Target, an MmcQ-like protein from the Bacteroidota/Chlorobiota group: MDIEQARELCLSLPQVEESFPFDDVTLVMKVAGKMFALIPLDSEKKVIALKCDPDRSEHLRMHYEGITGAFHMNKRHWNSVALDSDAPADLIARLIRHSYALVVSKLPKYIRTQPPFDGVQEEQLV

Starting antibody Fv, with heavy (HC) and light (LC) chains each numbered sequentially: VH: QVQLVQSGAEVKKPGASVKVSCKASGYNFIVLILNWVRQATGQGLEWMGWMLQLFDLTGYAQKFQGRVTMTRNTSISTAYMELSSLRSEDTAVYYCARLLRRLRGYPPKYKTVWGQGTTVTVSS VL: QSVLTQPPSVSAAPGQKVTISCSGSSSNIGSYDVYWYQQLPGTAPKLLIYSNNKRPSGIPDRFSGSKSGTSATLGITGLQTGDEADYYCGTTEGRNGLGWVFGGGTKLTVL

Structure prediction before any mutation:
Amino acid sequence: MDIEQARELCLSLPQVEESFPFDDVTLVMKVAGKMFALIPLDSEKKVIALKCDPDRSEHLRMHYEGITGAFHMNKRHWNSVALDSDAPADLIARLIRHSYALVVSKLPKYIRTQPPFDGVQEEQLV
Amino acid sequence: QVQLVQSGAEVKKPGASVKVSCKASGYNFIVLILNWVRQATGQGLEWMGWMLQLFDLTGYAQKFQGRVTMTRNTSISTAYMELSSLRSEDTAVYYCARLLRRLRGYPPKYKTVWGQGTTVTVSS
Amino acid sequence: QSVLTQPPSVSAAPGQKVTISCSGSSSNIGSYDVYWYQQLPGTAPKLLIYSNNKRPSGIPDRFSGSKSGTSATLGITGLQTGDEADYYCGTTEGRNGLGWVFGGGTKLTVL
């Protein structure tokens, strides 16, 4: 998977906005004003930083060399996922969706129970 | 490299539906976002929508909302576009395409790929 | 009517220069990058110019693009009979930037 594919996968999710809130080279993906992905564009190592359930994060880091604690982020809740590593592309795509679902799950009930968020599947939170 | 191969020409009557297929090869189909674009004779290109294959997510152009349905069969790496309630104005060549857009500040590995097109004729 | 306006046709002799305009609005060309596509007779479109003025690998430098305000221009120098085709401008739109809008196309005739 490359940076442009990872970006397109993020943008395919409902109501995702992209921006550069910190600098000119760190692409940030948000839903309802909340970050769910960060993509450093000027890094030699091609990675995406994603939210993940803490217990799931530990399991992923134990099984994949390409999944580590996110640099400069809360490592308990954020992973750095290498786009070209032992982590397969379909896993990375599912982790992008998982991060999005975690953010949506914490939105106010009157928002997350209405379209387009009412279709976010429960299994995405595991 | 990525190739997109579409189904053959179709002739339909008004009020019918048409389902065009697009088989992808040389690509990881499950993470592919495909666009559908049509072109009536002597007319320009008209964007119809996109689909991400893994999650069955779509974004339809407003003009086609309610008439277009995009689906896939991942086991054979094939995407489908179905247009219902056909009219003579729907006579066109229908393309599937991977339309990449430039990301600011990033040197692109730019690859835009179009299918060969599928002619759909709607006549009484 | 197309959202992006192009002249229906242009013509010039071999070896000459031609330009093809694409007019839009602040909400499309004024805000987003412009792409150009070449469509040879009986074929699918081919990307010619991306990001207003950049060429993919394999596109000769006699093809050029520019953008100013709400207008874009495709320039072709040293015209060849093989350049006879339809030319389309396009841009992205929508909040997520995954949507597309295209011009009505310009038929280039090389006399």
């Amino acid at each position: 998977m490359d940076i442009e594919q990872a970006r397109e996968l993020c943008l395919s999710l409902p109501q995702v906005e992209e921006s550069f809130p910190f600098d000119d080279v760190t692409l940030v993906m948000k839903v309802a004003g909340k970050m769910f992905a960060l993509i450093p564009l000027d890094s030699e190592k091609k990675v995406i930083a994603l939210k993940c359930d803490p217990d799931r994060s530990e399991h992923l880091r134990m099984h994949y060399e390409g999944i580590t604690g996110a640099f400069h982020m809360n490592k308990r809740h954020w992973n750095s996922v290498a786009l070209d590593s032992d982590a397969p592309a379909d896993l990375i795509a599912r982790l992008i969706r998982h991060s999005y679902a975690l953010v949506v799950s914490k939105l106010p009930k009157y928002i997350r129970t209405q379209p387009p968020f009412d279709g976010v599947q429960e299994e995405q939170l595991v | 490299q990525v190739q997109l191969v579409q189904s053959g020409a179709e002739v339909k009557k008004p009020g019918a539906s048409v389902k065009v297929s697009c088989k992808a090869s040389g690509y990881n189909f499950i993470v592919l976002i495909l666009n559908w674009v049509r072109q009536a004779t002597g007319q320009g290109l008209e964007w119809m929508g996109w689909m991400l294959q893994l999650f069955d997510l779509t974004g339809y152009a407003q003009k086609f909302q309610g008439r277009v349905t995009m689906t896939r069969n991942t086991s054979i790496s094939t995407a489908y576009m179905e247009l219902s309630s056909l009219r003579s104005e729907d006579t066109a060549v229908y393309y599937c395409a991977r339309l990449l857009r430039r990301l600011r500040g990033y040197p692109p590995k730019y690859k835009t790929v179009w299918g060969q097109g599928t002619t759909v004729t709607v006549s009484s | 009517q197309s959202v992006l306006t192009q002249p229906p046709s242009v013509s010039a002799a071999p070896g000459q220069k031609v330009t093809i305009s694409c007019s839009g609005s602040s909400s499309n060309i004024g805000s987003y990058d412009v792409y150009w596509y070449q469509q040879l007779p009986g074929t699918a479109p081919k990307l010619l110019i991306y990001s207003n003025n950049k060429r993919p690998s394999g596109i000769p430098d006699r093809f050029s693009g520019s953008k100013s305000g709400t207008s874009a221009t495709l320039g072709i120098t040293g015209l060849q009979t093989g350049d006879e085709a339809d030319y389309y401008c396009g841009t992205t739109e929508g909040r997520n930037g995954l949507g597309w809008v295209f011009g009505g196309g310009t038929k280039l005739t090389v006399l």

All structures and outcomes here come from a structure prediction model, and no binding has been measured.

## Round 1: HC 104

Problem: What does HC R104->N, in CDR-H3, do to the starting design?

Solution: Predicted affinity decreases. HC R104 lies against target F20, whereas the asparagine variant cannot be placed reliably. Arginine's long chain and flat guanidinium group suit an aromatic ring, and asparagine may be too short to cover it. The start remains the running best.

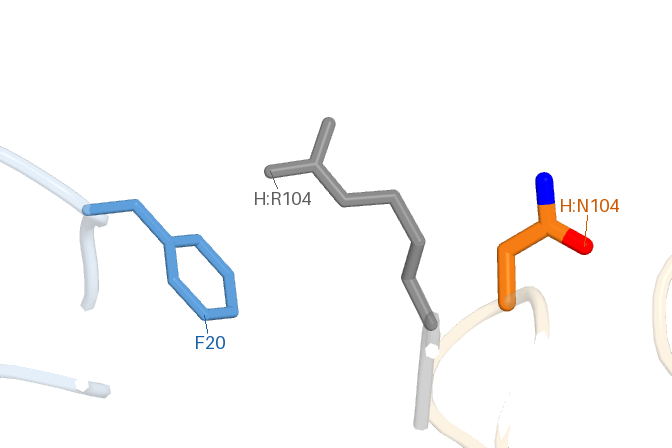
HC R104->N beside target F20, with the old side chain in gray, the new one in orange and the target in blue. Only one of the repeated predictions is pictured each time, with dashes for its possible hydrogen bonds; the discussion ignores those that don't recur across predictions.

## Round 2: HC 54 and 55

Problem: How do HC L54->V and HC F55->T fare together in CDR-H2?

Solution: The pair is inferior by the score and is dropped. HC L54 grazes target D90, A93 and R94, while HC F55 rests on A93 and R97 of the same helix. The variant's binding mode is uncertain. Both replacements are smaller and may leave this helix less covered, but neither can be blamed alone.

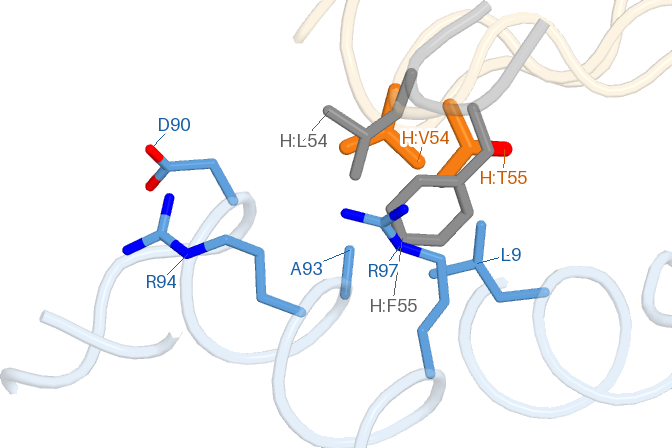
HC L54->V and F55->T with target L9, D90, A93, R94 and R97.

## Round 3: HC 100

Problem: Suppose CDR-H3 takes HC L100->F. What follows?

Solution: The mutation is predicted to be harmless, ranking about level with the running best. Leucine only brushes target E8, while phenylalanine lies against target E4. Hydrogen bonds also appear from HC Y110 to target D2 and from LC N96 to the backbone of target V16. The contacts do not explain why no gain follows, and leucine stays.

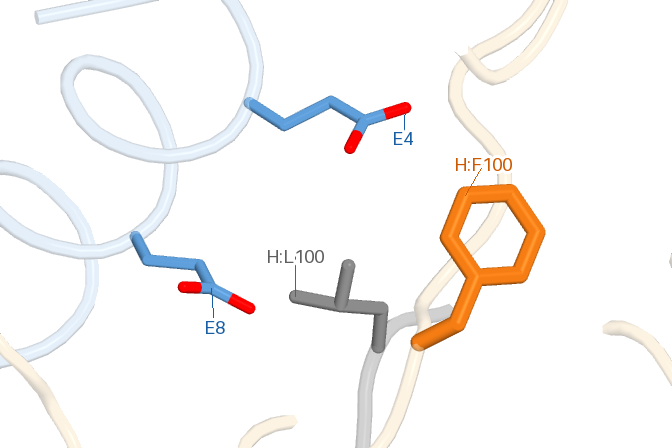
HC L100->F near target E4 and E8.

## Round 4: HC 103

Problem: What is the effect of HC L103->M, further along CDR-H3?

Solution: It is predicted to be harmful and is not kept. HC L103 nestles against target R7 and L41, but with methionine the model finds no dependable arrangement. Both residues are hydrophobic, so leucine's branched, less flexible shape may be what this site favors.

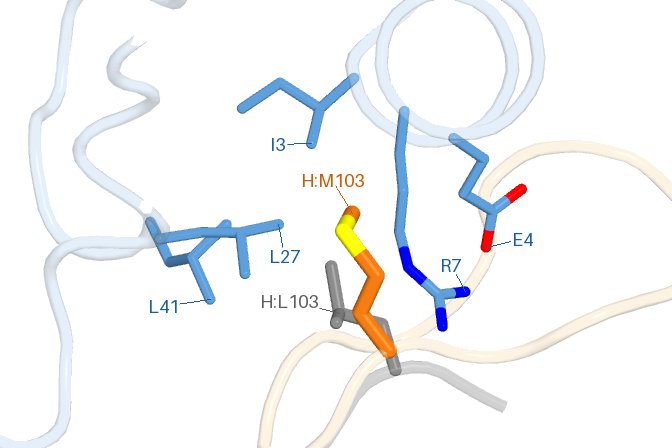
HC L103->M among target I3, E4, R7, L27 and L41.

## Round 5: LC 96 and 98

Problem: In CDR-L3, what happens with LC N96->K and LC L98->Y?

Solution: Predicted affinity decreases, so the running best stands. LC N96 hydrogen-bonds to the backbone of target L11, and LC L98 sits against target L11 and S12. The variant's contacts are too uncertain to read. Lysine may miss the backbone bond, or tyrosine may crowd the site.

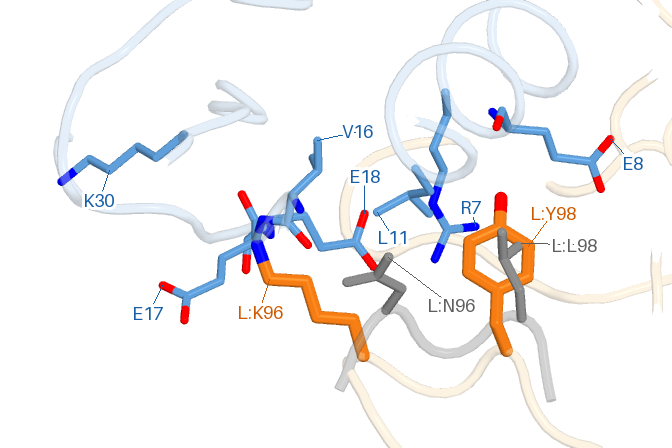
LC N96->K and L98->Y, laid onto the earlier design's pose, near target E8, L11, V16 and E17.

## Round 6: HC 99 and 103

Problem: Where does a CDR-H3 variant with HC L99->S and HC L103->E rank?

Solution: By the score it is inferior, and neither mutation is retained. HC L99 has only glancing contact with target E8, while HC L103 covers target R7 and L41. No convincing complex emerges for the variant. Glutamate could in principle pair with R7, but burying a charge beside L41 is probably costly. The serine may also contribute.

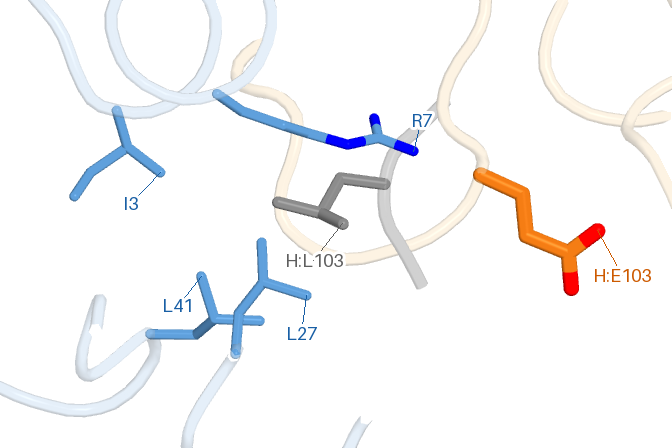
HC L103->E, overlaid on the earlier design's pose, with target I3, R7, L27 and L41.

## Round 7: HC 103 and 104

Problem: What comes of mutating two CDR-H3 neighbors, HC L103->Q and HC R104->I?

Solution: The combination is predicted to be harmful and is set aside. The original residues meet target R7, L41 and F20, and the model cannot settle where their replacements go. Glutamine puts a polar group at a hydrophobic contact, and isoleucine lacks arginine's reach and charge. Either could account for the loss.

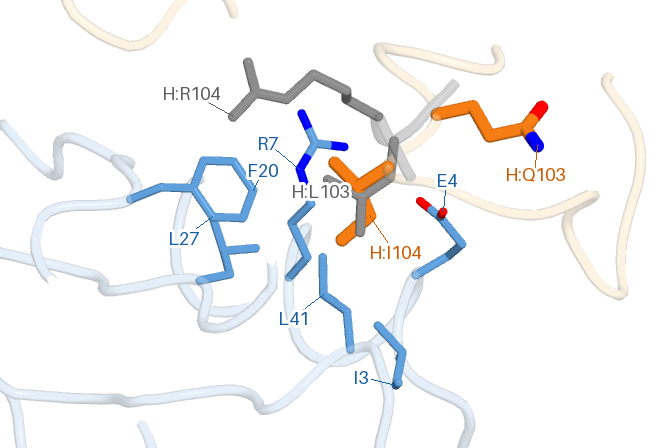
HC L103->Q and R104->I with target R7, F20, L27 and L41.

## Round 8: HC 54 and 100

Problem: How does the design respond to HC L54->W in CDR-H2 with HC L100->N in CDR-H3?

Solution: Its predicted affinity decreases, leaving the start as the running best. Both leucines make only light contact, HC L54 with target D90, A93 and R94, and HC L100 with target E8. The variant's placement is unreliable, and such faint contacts do not explain the result.

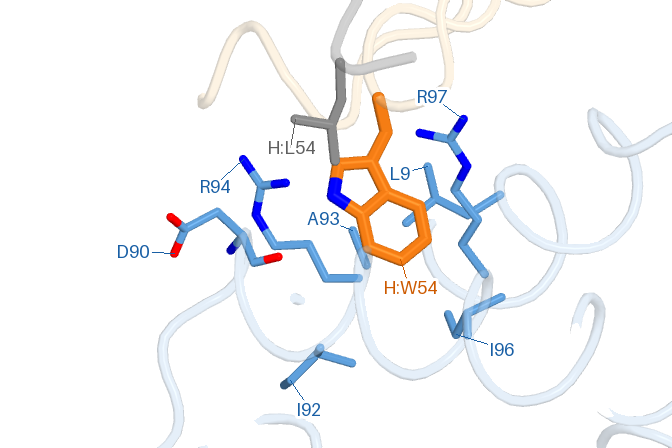
HC L54->W, superimposed on the earlier design's pose, near target D90, A93, R94 and R97.

## Round 9: HC 98 and LC 96

Problem: What happens when HC R98->K in CDR-H3 joins LC N96->F in CDR-L3?

Solution: Predicted affinity increases greatly, and this variant becomes the running best. HC K98 keeps arginine's salt bridge to target E8. LC F96 trades the hydrogen bond to the backbone of target L11 for packing against target Q15 and E17.

Elsewhere, HC V31 meets target Q5, the HC R102 backbone hydrogen-bonds to target R7, and HC K109 forms a salt bridge with target D2. HC Y27 loses its hydrogen bond to target Q5, and HC R101 its salt bridge to target E18. The gain may reflect this wider resettling of the loops, and cannot be assigned to either mutation alone.

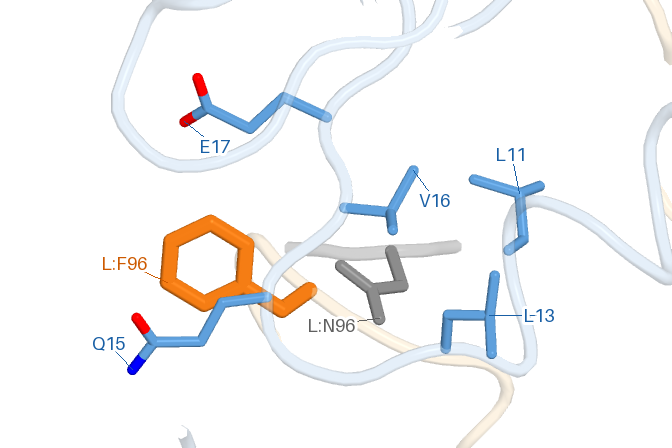
LC N96->F with target L11, L13, Q15, V16 and E17.

## Round 10: HC 104 and 109

Problem: What do HC R104->H and HC K109->R, both in CDR-H3, do to the running best?

Solution: They are predicted to be very harmful and are discarded. HC R104 lies on target F20, while HC K109 pairs with target D2 and makes a backbone hydrogen bond with target E4. The variant has no trustworthy pose. Histidine is shorter than arginine and mostly neutral, and arginine at 109 keeps the charge but alters its geometry, so either might disturb the loop's fit.

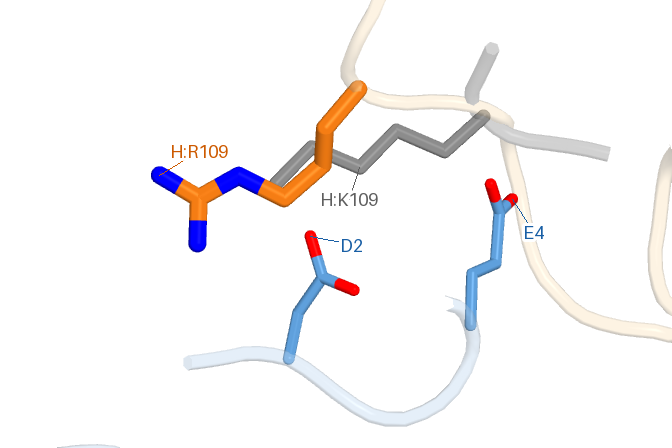
HC K109->R beside target D2 and E4.

## Round 11: HC 110 and LC 96

Problem: Take HC Y110->N in CDR-H3 together with LC F96->N in CDR-L3. Which way does the prediction go?

Solution: The variant is far inferior by the score, so the running best is unchanged. HC Y110 hydrogen-bonds to target D2 and Q5 and presses against D2 and E4. Asparagine there still bonds to D2 and has a backbone bond with E4, but lacks the ring's packing. LC N96 gives up target Q15 and E17 and returns to the L11 backbone.

HC Y27 regains its bond to target Q5, HC V31 moves from target Q5 to A89, and HC L54 meets target R94. Meanwhile HC K98 loses its salt bridge to target E8, and HC R101 its backbone bond with target R7. Lost aromatic packing is a plausible cause, though two rings are removed at once.

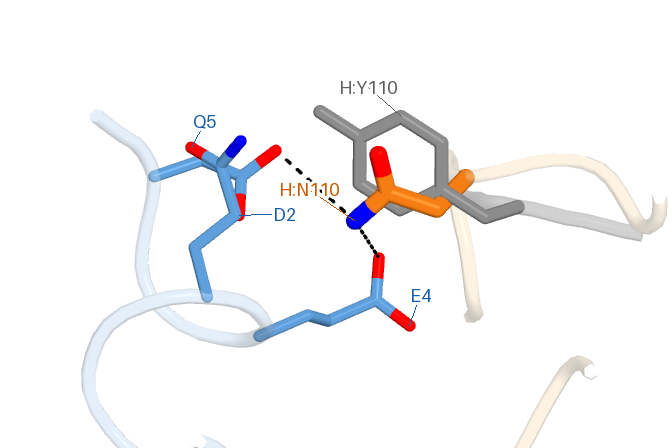
HC Y110->N with target D2, E4 and Q5.

## Round 12: HC 106 and LC 96

Problem: How about HC Y106->K in CDR-H3, combined with LC F96->R in CDR-L3?

Solution: Predicted affinity decreases sharply, and neither mutation is carried forward. HC Y106 covers target I3, E4 and L41, and LC F96 rests against target Q15 and E17. The model cannot position the variant with confidence. Although each site offers a glutamate, a flexible positive side chain seems a poor substitute for a ring in at least one of them.

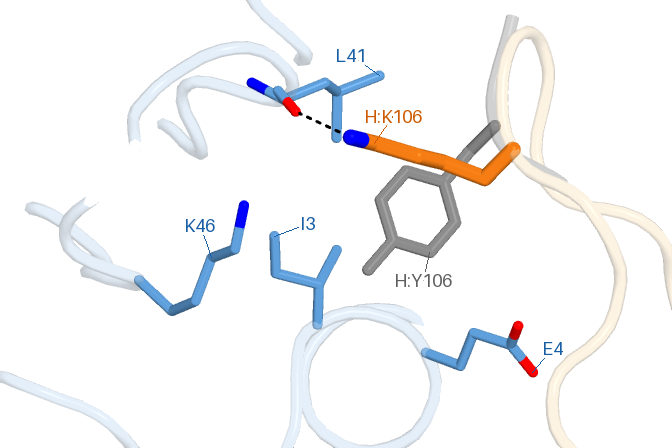
HC Y106->K among target I3, E4, L41 and K46.

## Round 13: HC 57

Problem: What does the single mutation HC L57->T do in CDR-H2?

Solution: It is predicted to be helpful and joins the running best. Leucine skims target S12, L13 and R97, whereas threonine only brushes S12, and HC L54 now settles against target D90. A small hydroxyl-bearing residue may suit the serine and let the loop seat more closely, though these light contacts give only a partial explanation.

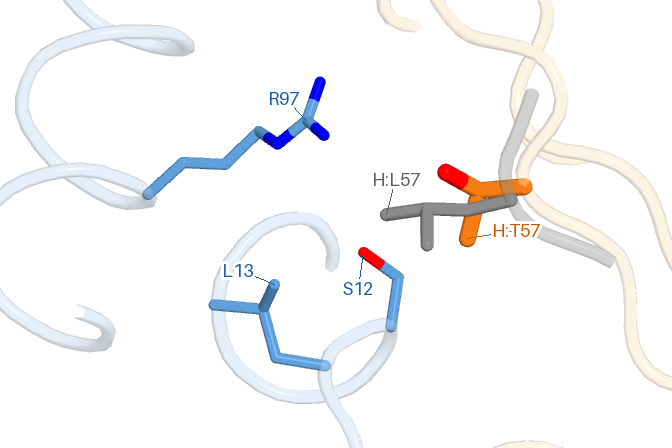
HC L57->T near target S12, L13 and R97.

## Round 14: HC 54 and LC 96

Problem: What results from HC L54->Y in CDR-H2 alongside LC F96->N in CDR-L3?

Solution: The pair is superior by the score and gives the new running best. Where HC L54 meets target D90, tyrosine spans D90, A93 and R94 and hydrogen-bonds to R94. LC N96 leaves target Q15 and E17 to rest on L11 and bond to its backbone.

Packing also appears between HC I30 and target A89, HC L52 and target S12, and HC F55 and target L9. HC F55 loses contact with target R94, HC Y110 its packing with target E4, and HC K98 its salt bridge to target E8. A ring with a polar tip plausibly suits this partly charged helix, but the tyrosine is not tested alone. Since LC F96->N is tolerated here, HC Y110->N becomes the likelier cause of the loss in round 11, although the backgrounds differ.

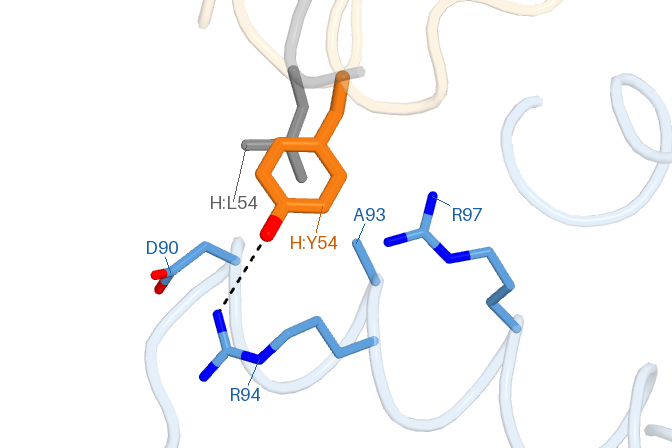
HC L54->Y with target D90, A93, R94 and R97.

## What the target favors

The best design overall is the round 14 variant, far superior to the start by the score. It carries HC L54->Y, L57->T and R98->K, with asparagine restored at LC 96.

Final sequence: VH: QVQLVQSGAEVKKPGASVKVSCKASGYNFIVLILNWVRQATGQGLEWMGWMLQYFDTTGYAQKFQGRVTMTRNTSISTAYMELSSLRSEDTAVYYCAKLLRRLRGYPPKYKTVWGQGTTVTVSS VL: QSVLTQPPSVSAAPGQKVTISCSGSSSNIGSYDVYWYQQLPGTAPKLLIYSNNKRPSGIPDRFSGSKSGTSATLGITGLQTGDEADYYCGTTEGRNGLGWVFGGGTKLTVL

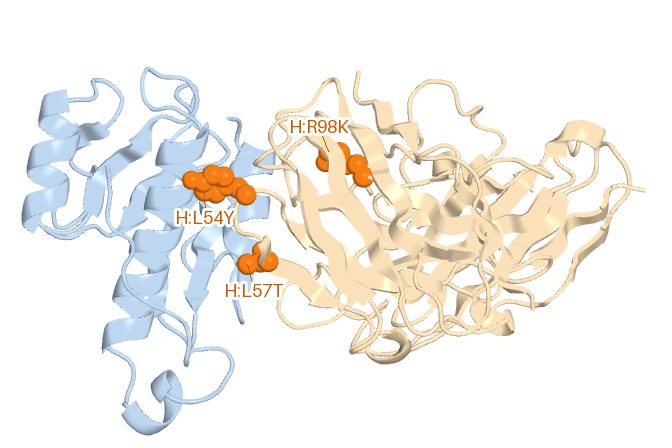
The final complex, with the target in pale blue, the binder in pale orange and side chains that differ from the start as orange spheres.

In CDR-H3, the predictions favor branched, hydrophobic HC L103 against target R7, L27 and L41, and aromatic HC Y106 over target I3, E4 and L41. They favor long, positive HC R104 by target F20 and D24, and HC K109 and Y110 at target D2. In the final model HC R101 pairs with target E8, and the separate value of HC K98 is unresolved.

In CDR-H2, they favor aromatic HC Y54 and F55 along the target helix from D90 to R97, and small, polar HC T57, which hydrogen-bonds to target S12 in the final model. In CDR-L3, LC R95 pairs with target E17 and LC L98 covers target L11. Both asparagine and phenylalanine at LC 96 appear in high-ranking designs.

The predictions most clearly disfavor methionine at HC 103 and asparagine at HC 104, each tested alone. Paired mutations also argue, less directly, against polar residues at HC 103, shrinking HC 54 and 55 together, removing the rings at HC 106 or 110, and placing a positive charge at LC 96.